The surface this binder covers is a patch of helices, a stretch of strand and nearby loops on a STAS/SEC14 domain-containing protein from Bacteroidota. The binder is a helical miniprotein of 67 residues. Every structure and outcome here comes from computation, and no affinity has been measured.

The target, possibly one domain of a larger protein: MKNNLLYKIKKDSKGDYLYIKSDDIITLESKINLLESFKNNKALPRNLRIFDSAGSSKLSFTLSGVRELMKKATEVTEEFDSIKYAIILNTALYVAYVIFAETITANSKFSIKVFSTLKAAKIWLEK

The starting binder: MFEKLKKSMQKYIDEQPENKLPEQKKMFEKALEKFKNRLNELSDENEIGETEVVIKATEEILKELSK

Backbone model:
């Protein structure tokens, strides 16, 4: 059921984290909707950890869209102590987009990081 | 911004073993081509500047991978 389930809650040695299996095409609105779902959600940990398995997905938006999305992410993160968002991507254009996002959010409570392997992403989320 | 982008790109590449470097190089070559094409379509000075920085960082990473 694509787009009917925003995330699943899973556990590791540090507690709960969110697992996302991204669609083949990732839209700006789908990620805005995800971030909106975190607002006023007291059930989520205040140190939220997110694992997004995007793989070869395509992003349907531009660098200005990335900037808009990161503004939303930092705004939503005001309710949290921190949010860590690990995304696994192997599509070079979209890897560059997420690295841009990492850079513009470097000093915020919202951290996003792109990885080429499951192992690297899991290690970062467990820190 | 430029230095932080380069550092992050290098770290992404370093996550994989050396035998994956040819694939990584092809990935970033493709991305560079798309960014350059995108640059020709832009009119907003801030978007142009941001895209130019990403292009420059990608070009530098490709130089390092070619050594």
């Amino acid at each position: 059921m694509k787009n009917n389930l925003l995330y699943k809650i899973k556990k590791d040695s540090k507690g709960d984290y969110l697992y996302i299996k991204s669609d083949d095409i990732i839209t700006l609105e789908s990620k805005i909707n995800l971030l909106e779902s975190f607002k006023n959600n007291k059930a989520l940990p205040r140190n939220l950890r997110i694992f997004d398995s995007a793989g070869s997905s395509k992003l349907s938006f531009t660098l200005s869209g990335v900037r808009e999305l990161m503004k939303k992410a930092t705004e939503v993160t005001e309710e949290f102590d921190s949010i860590k968002y690990a995304i696994i991507l192997n599509t070079a254009l979209y890897v560059a987009y997420v690295i841009f996002a990492e850079t513009i959010t470097a000093n915020s409570k919202f951290s996003i990081k792109v990885f080429s392997t499951l192992k690297a992403a899991k290690i970062w989320l467990e820190k | 911004m430029f230095e932080k982008l380069k550092k992050s790109m290098q770290k992404y590449i370093d996550e994989q073993p050396e035998n994956k470097l040819p694939e990584q190089k092809k990935m970033f070559e493709k991305a560079l081509e798309k960014f350059k094409n995108r640059l020709n379509e832009l009119s907003d000075e801030n978007e142009i500047g941001e895209t130019e920085v990403v292009i420059k960082a990608t070009e530098e990473i490709l130089k390092e991978l070619s050594k």

Each candidate is compared with the parent sequence, the best design so far. At the outset, the model cannot place the binder on the target with any certainty.

Would the Arg38Met candidate be expected to bind more weakly than the parent sequence, or more strongly?

Prediction: Probably neither; the two are roughly equal. Methionine in the binder's second helix rests against the target's Leu93 and Tyr97, suitable neighbors for a nonpolar side chain. The parent's uncertain placement leaves no contacts to compare, and Arg38 stays.

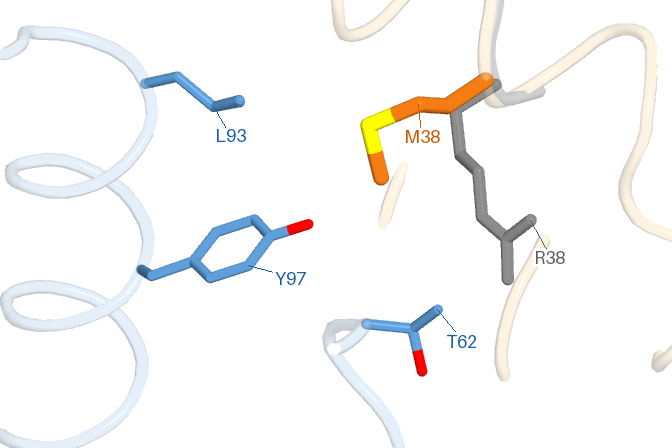
Arg38Met near Thr62, Leu93 and Tyr97, with the old side chain gray, the new one orange and target residues blue. Throughout, dashed lines are the polar contacts of just the one model drawn; the description keeps to bonds found in a majority of the models.

Suppose the budget covers only candidates predicted to improve binding. Does Glu47Lys qualify?

Prediction: It doesn't; modelled binding goes down. This reverses a charge in the binder's third helix, but neither version has a dependable position on the target, so contacts cannot explain the loss.

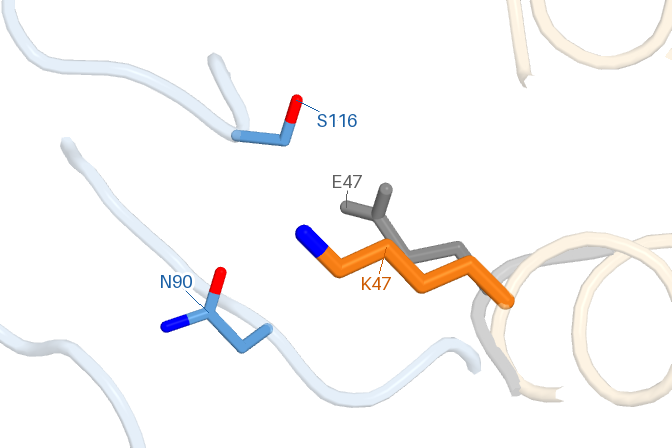
Glu47Lys with the target's Asn90 and Ser116, the old binder laid onto the new pose.

Is Ser8Asn a gain or a loss for predicted binding?

Prediction: Seemingly a gain. The binder now settles on the target, with Asn8 in its first helix hydrogen-bonding to the target's Thr103. The amide reaches farther than serine's hydroxyl, which may help fix the helix in place. This candidate becomes the parent sequence.

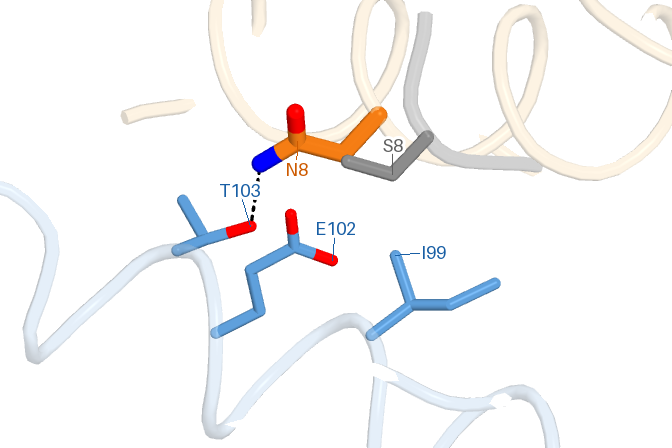
Ser8Asn beside the target's Ile99, Glu102 and Thr103.

Should Glu15Asn/Gln16His bind more weakly or more strongly in the model?

Prediction: More strongly, most likely. Position 15, in the first helix, gives up a salt bridge with the target's Lys113 and only grazes Phe115 and Ala120. In the following loop, Gln16 already hydrogen-bonds to the target's Ser116; histidine does so too, while also bonding to its backbone and lying against Phe115.

Elsewhere, the binder's Asn8 meets Glu102, Tyr12 meets Phe115, and Glu18 bonds to Thr117. A ring that both packs and hydrogen-bonds plausibly suits this spot, but neither substitution is tested alone. Both are carried forward.

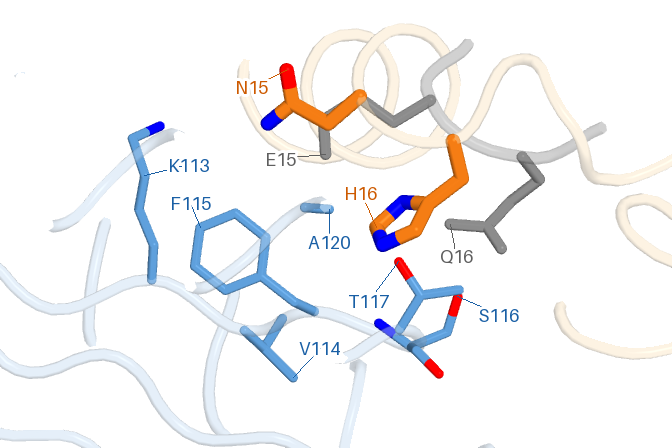
Glu15Asn/Gln16His along the target's Lys113, Phe115, Ser116 and Ala120.

Does Glu50Asp earn a place in a budget reserved for predicted improvements?

Prediction: It does; computed binding rises sharply. Both acids, on the third helix, form a salt bridge with the target's Arg67 and touch Phe100. The shorter aspartate lies against Leu63 instead of Arg67, and the binder's Glu47 gains packing and a hydrogen bond with Thr62. Shortening the side chain may seat the helix better while preserving the charge pair. Asp50 joins the parent sequence.

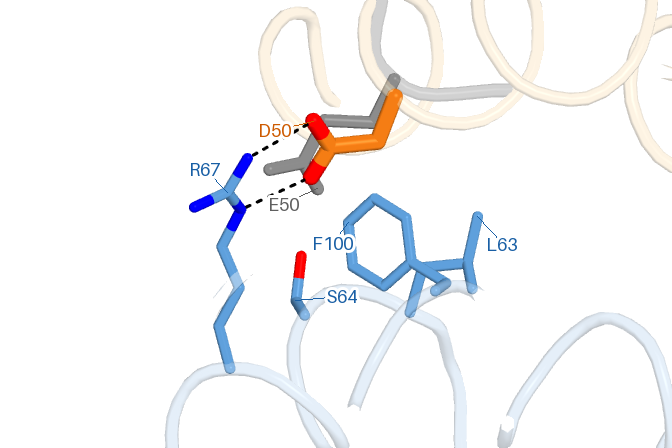
Glu50Asp among the target's Leu63, Arg67 and Phe100.

Would you call Tyr12Ser a gain or a loss?

Prediction: Seemingly a large loss of modelled binding. From the first helix, tyrosine spreads across the target's Val95, Ile99, Val114 and Phe115, whereas serine reaches only Ile99. A small polar residue probably leaves this greasy patch poorly covered, and a new hydrogen bond from the binder's Glu18 to Ser116 does not compensate.

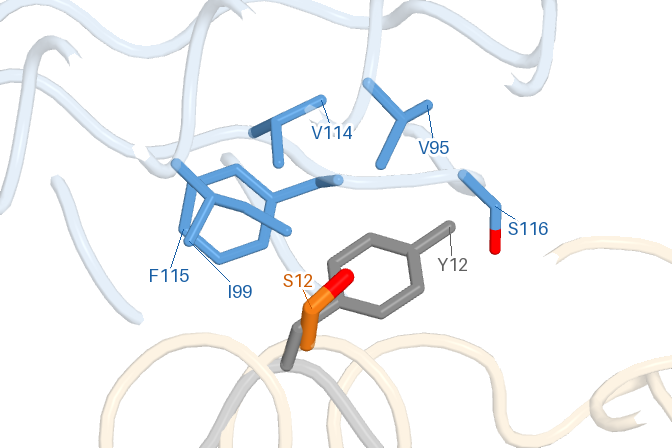
Tyr12Ser facing the target's Val95, Ile99, Val114 and Phe115.

Is Glu47Met expected to hold the target more weakly than its parent does, or more strongly?

Prediction: More weakly, most likely. In the parent sequence, Glu47 hydrogen-bonds to the target's Thr62 and Ser64 and to the backbone of Leu63 and Ser64. This is where a target helix begins, and exposed backbone NH groups at such sites welcome a carboxylate. Methionine still touches Thr62 and Ser64 but makes none of those bonds, which probably explains the drop.

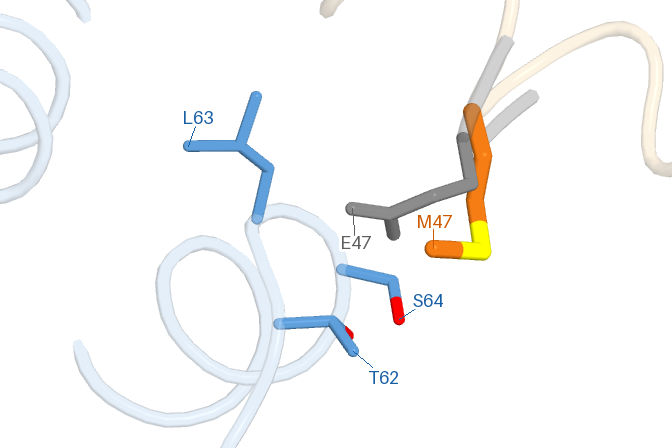
Glu47Met at the target's Thr62, Leu63 and Ser64.

If only predicted gains are worth paying for, does Arg38Asp qualify?

Prediction: It doesn't; expected binding falls. Arg38 now hydrogen-bonds to the target's Tyr97, which aspartate hardly reaches. The binder's Phe35 picks up Leu63 but loses Leu93, while Ala31 parts from Ala92 and Glu47 loses packing against Thr62. Since methionine was tolerated in the starting binder, short reach or negative charge may matter more than the missing bond.

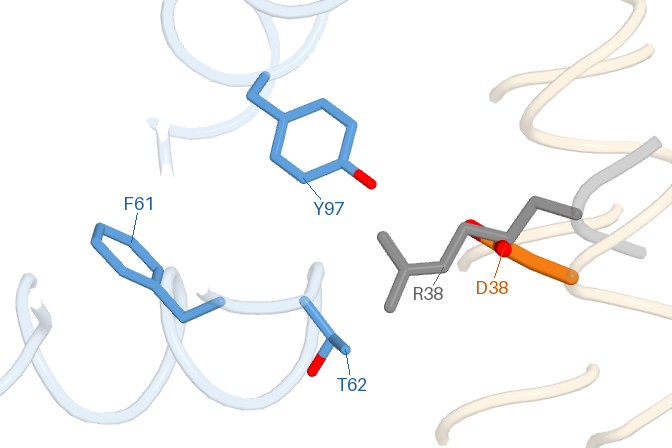
Arg38Asp near the target's Phe61, Thr62 and Tyr97.

Does Lys34Met/Asp44Gln/Glu47Ile look like a gain or a loss?

Prediction: A large loss in computed binding, it seems. Position 34, on the second helix, touches the target's Leu93 before and after, and loop position 44 has no lasting contact either way. Isoleucine at 47 rests against Ser64 without glutamate's hydrogen bonds. That makes it the likeliest culprit, although the three substitutions are not separated.

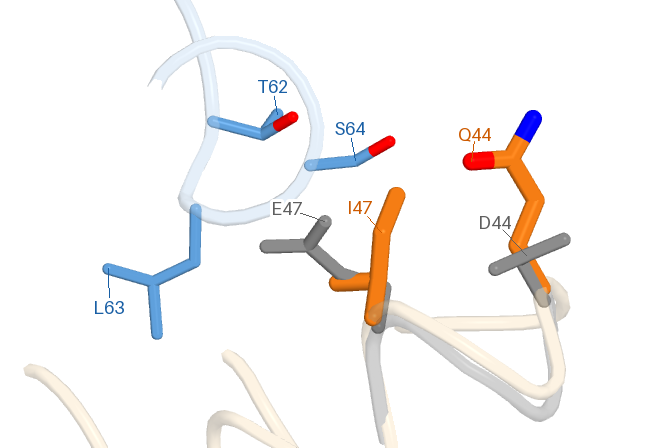
Asp44Gln and Glu47Ile near the target's Thr62, Leu63 and Ser64.

Would Asp50Ala weaken or strengthen predicted binding?

Prediction: Most likely weaken it, and greatly. Alanine keeps contact with the target's Leu63 and Phe100, but the salt bridge to Arg67 disappears. Together with the glutamate comparison, this suggests that the site favors both a negative charge and a short side chain.

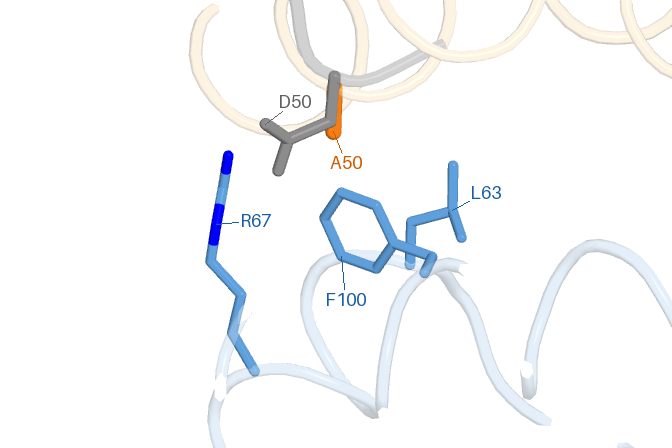
Asp50Ala beside the target's Leu63, Arg67 and Phe100.

With funds only for modelled improvements, does Glu47Arg make the cut?

Prediction: It doesn't; binding is expected to fall steeply. Arginine merely brushes the target's Ser64, and the hydrogen bonds at this site are gone, as is the binder's Glu18 bond to Thr117. A positive group is probably a poor match for backbone NH donors with the target's Arg67 nearby. New contacts from the binder's Phe35 and Val54 to Leu63 do not rescue it.

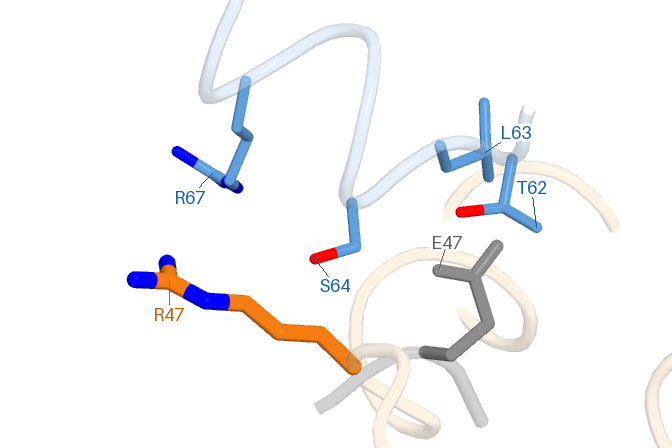
Glu47Arg near the target's Thr62, Leu63, Ser64 and Arg67.

In your view, is Lys30Glu/Ala31Met/Lys34Gly a gain or a loss?

Prediction: Seemingly a gain in modelled binding. All three lie on the second helix. Position 30 skims the target's Ala92 before and after, Met31 extends alanine's contact with Ala92 to Ala96, and Gly34 nearly abandons Leu93. The binder's Phe35 gains Leu63, while Glu18 and Asn19 lose hydrogen bonds to Thr117 and Ser116, respectively. Fuller nonpolar packing may outweigh those losses, but no single substitution can claim the credit. All three enter the parent sequence.

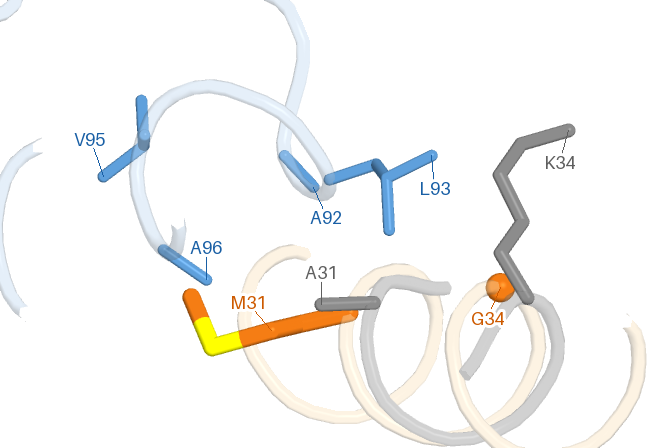
Ala31Met and Lys34Gly against the target's Ala92, Leu93 and Ala96.

Would Met31Val be expected to bind more weakly or more strongly?

Prediction: Probably neither; it comes out about level. Valine touches the target's Ala92 and Ala96 just as methionine does, so a compact hydrophobic side chain appears sufficient. The parent sequence keeps Met31.

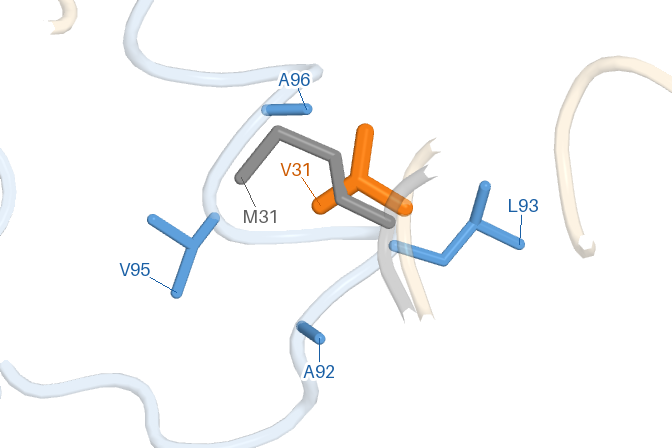
Met31Val over the target's Ala92 and Ala96.

Does Lys11Ser/Tyr12Leu/His16Leu qualify for a budget limited to predicted gains?

Prediction: It doesn't; computed binding drops a long way. Serine removes the binder's Lys11 from beside the target's like-charged Lys113, which should in principle help. But Leu12 retains only Ile99 from tyrosine's patch, and Leu16 loses histidine's hydrogen bonds and its contact with Phe115, scarcely reaching Ser116. Losing both rings near the target's strand may be the cause, though their shares are unknown.

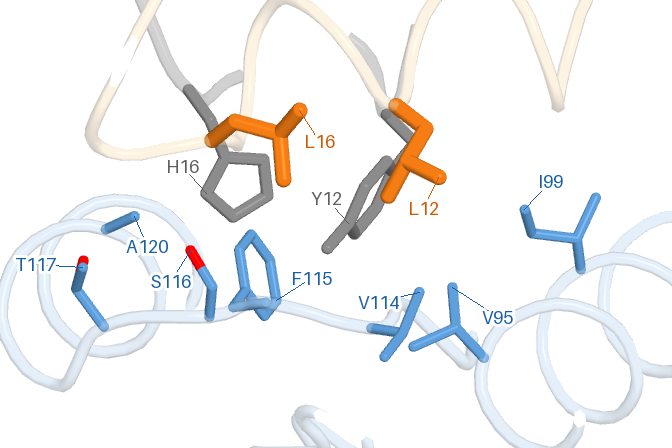
Tyr12Leu and His16Leu near the target's Ile99, Val114, Phe115 and Ser116.

Would you judge Tyr12Leu/Phe35Leu a gain or a loss?

Prediction: Seemingly neither; for modelled binding it is a wash. Leu12 touches only the target's Val114, and Leu35 keeps Leu93 and Ala96 but lets go of Leu63 and Tyr97. The binder's Met27 leaves Ala92, while Leu5 gains Phe100 and His16 gains Ala120, perhaps in compensation.

Tyrosine is therefore not indispensable at 12 in this setting, which points suspicion toward His16Leu in the previous candidate without proving it. The parent sequence is unchanged.

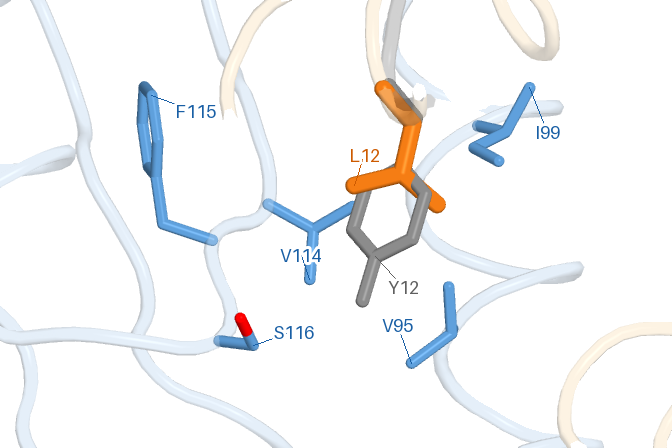
Tyr12Leu beside the target's Val95, Ile99, Val114 and Phe115.

Is Asp44Glu likely to bind more weakly in the model, or more strongly?

Prediction: Probably neither; the two are much the same. Aspartate in this binder loop has no persistent partner, and the longer glutamate only grazes the target's Ser64, apparently too lightly to matter. Asp44 stays.

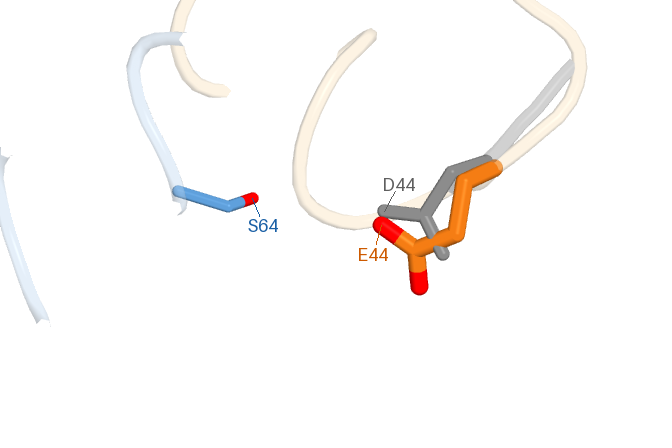
Asp44Glu near the target's Ser64.

The best design overall carries Ser8Asn/Glu15Asn/Gln16His/Lys30Glu/Ala31Met/Lys34Gly/Glu50Asp. It is predicted to bind far better than the starting binder, with a confidently modelled interface.

Its sequence is: MFEKLKKNMQKYIDNHPENKLPEQKKMFEEMLEGFKNRLNELSDENEIGDTEVVIKATEEILKELSK

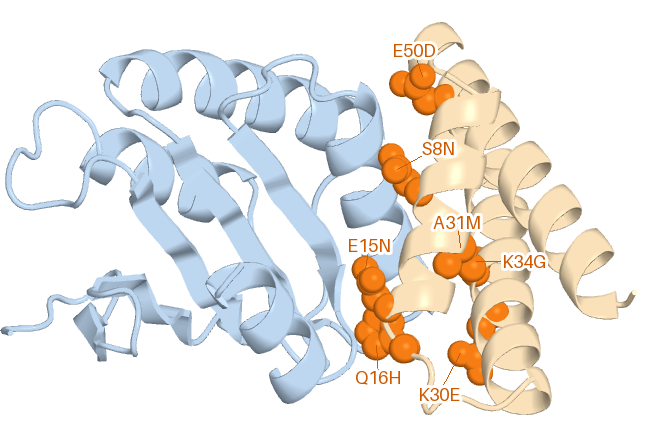
The whole final complex, with the target pale blue, the binder pale orange and side chains that differ from the start as orange spheres.

The predictions favor a binder that covers this target's hydrophobic face and anchors itself with polar groups around it. The clearest preferences are acids on the binder's third helix: glutamate at 47 to hydrogen-bond with the target's Thr62 to Ser64, and aspartate at 50 to pair with Arg67. They also favor asparagine at 8 for the target's Thr103 and, less certainly, histidine at 16 for Phe115 and Ser116.

For the nonpolar surface, they favor a sizeable hydrophobic residue at binder position 12, near the target's Ile99 and Val114, methionine or valine at 31 over Ala92 and Ala96, and a hydrophobic residue at 35 against Leu93. Leucines at 12 and 35 are tolerated together, and a long side chain at 38 can reach the target's Tyr97. The choices to avoid, on these predictions, are serine at 12, aspartate at 38, alanine at 50, and positive or nonpolar replacements for Glu47.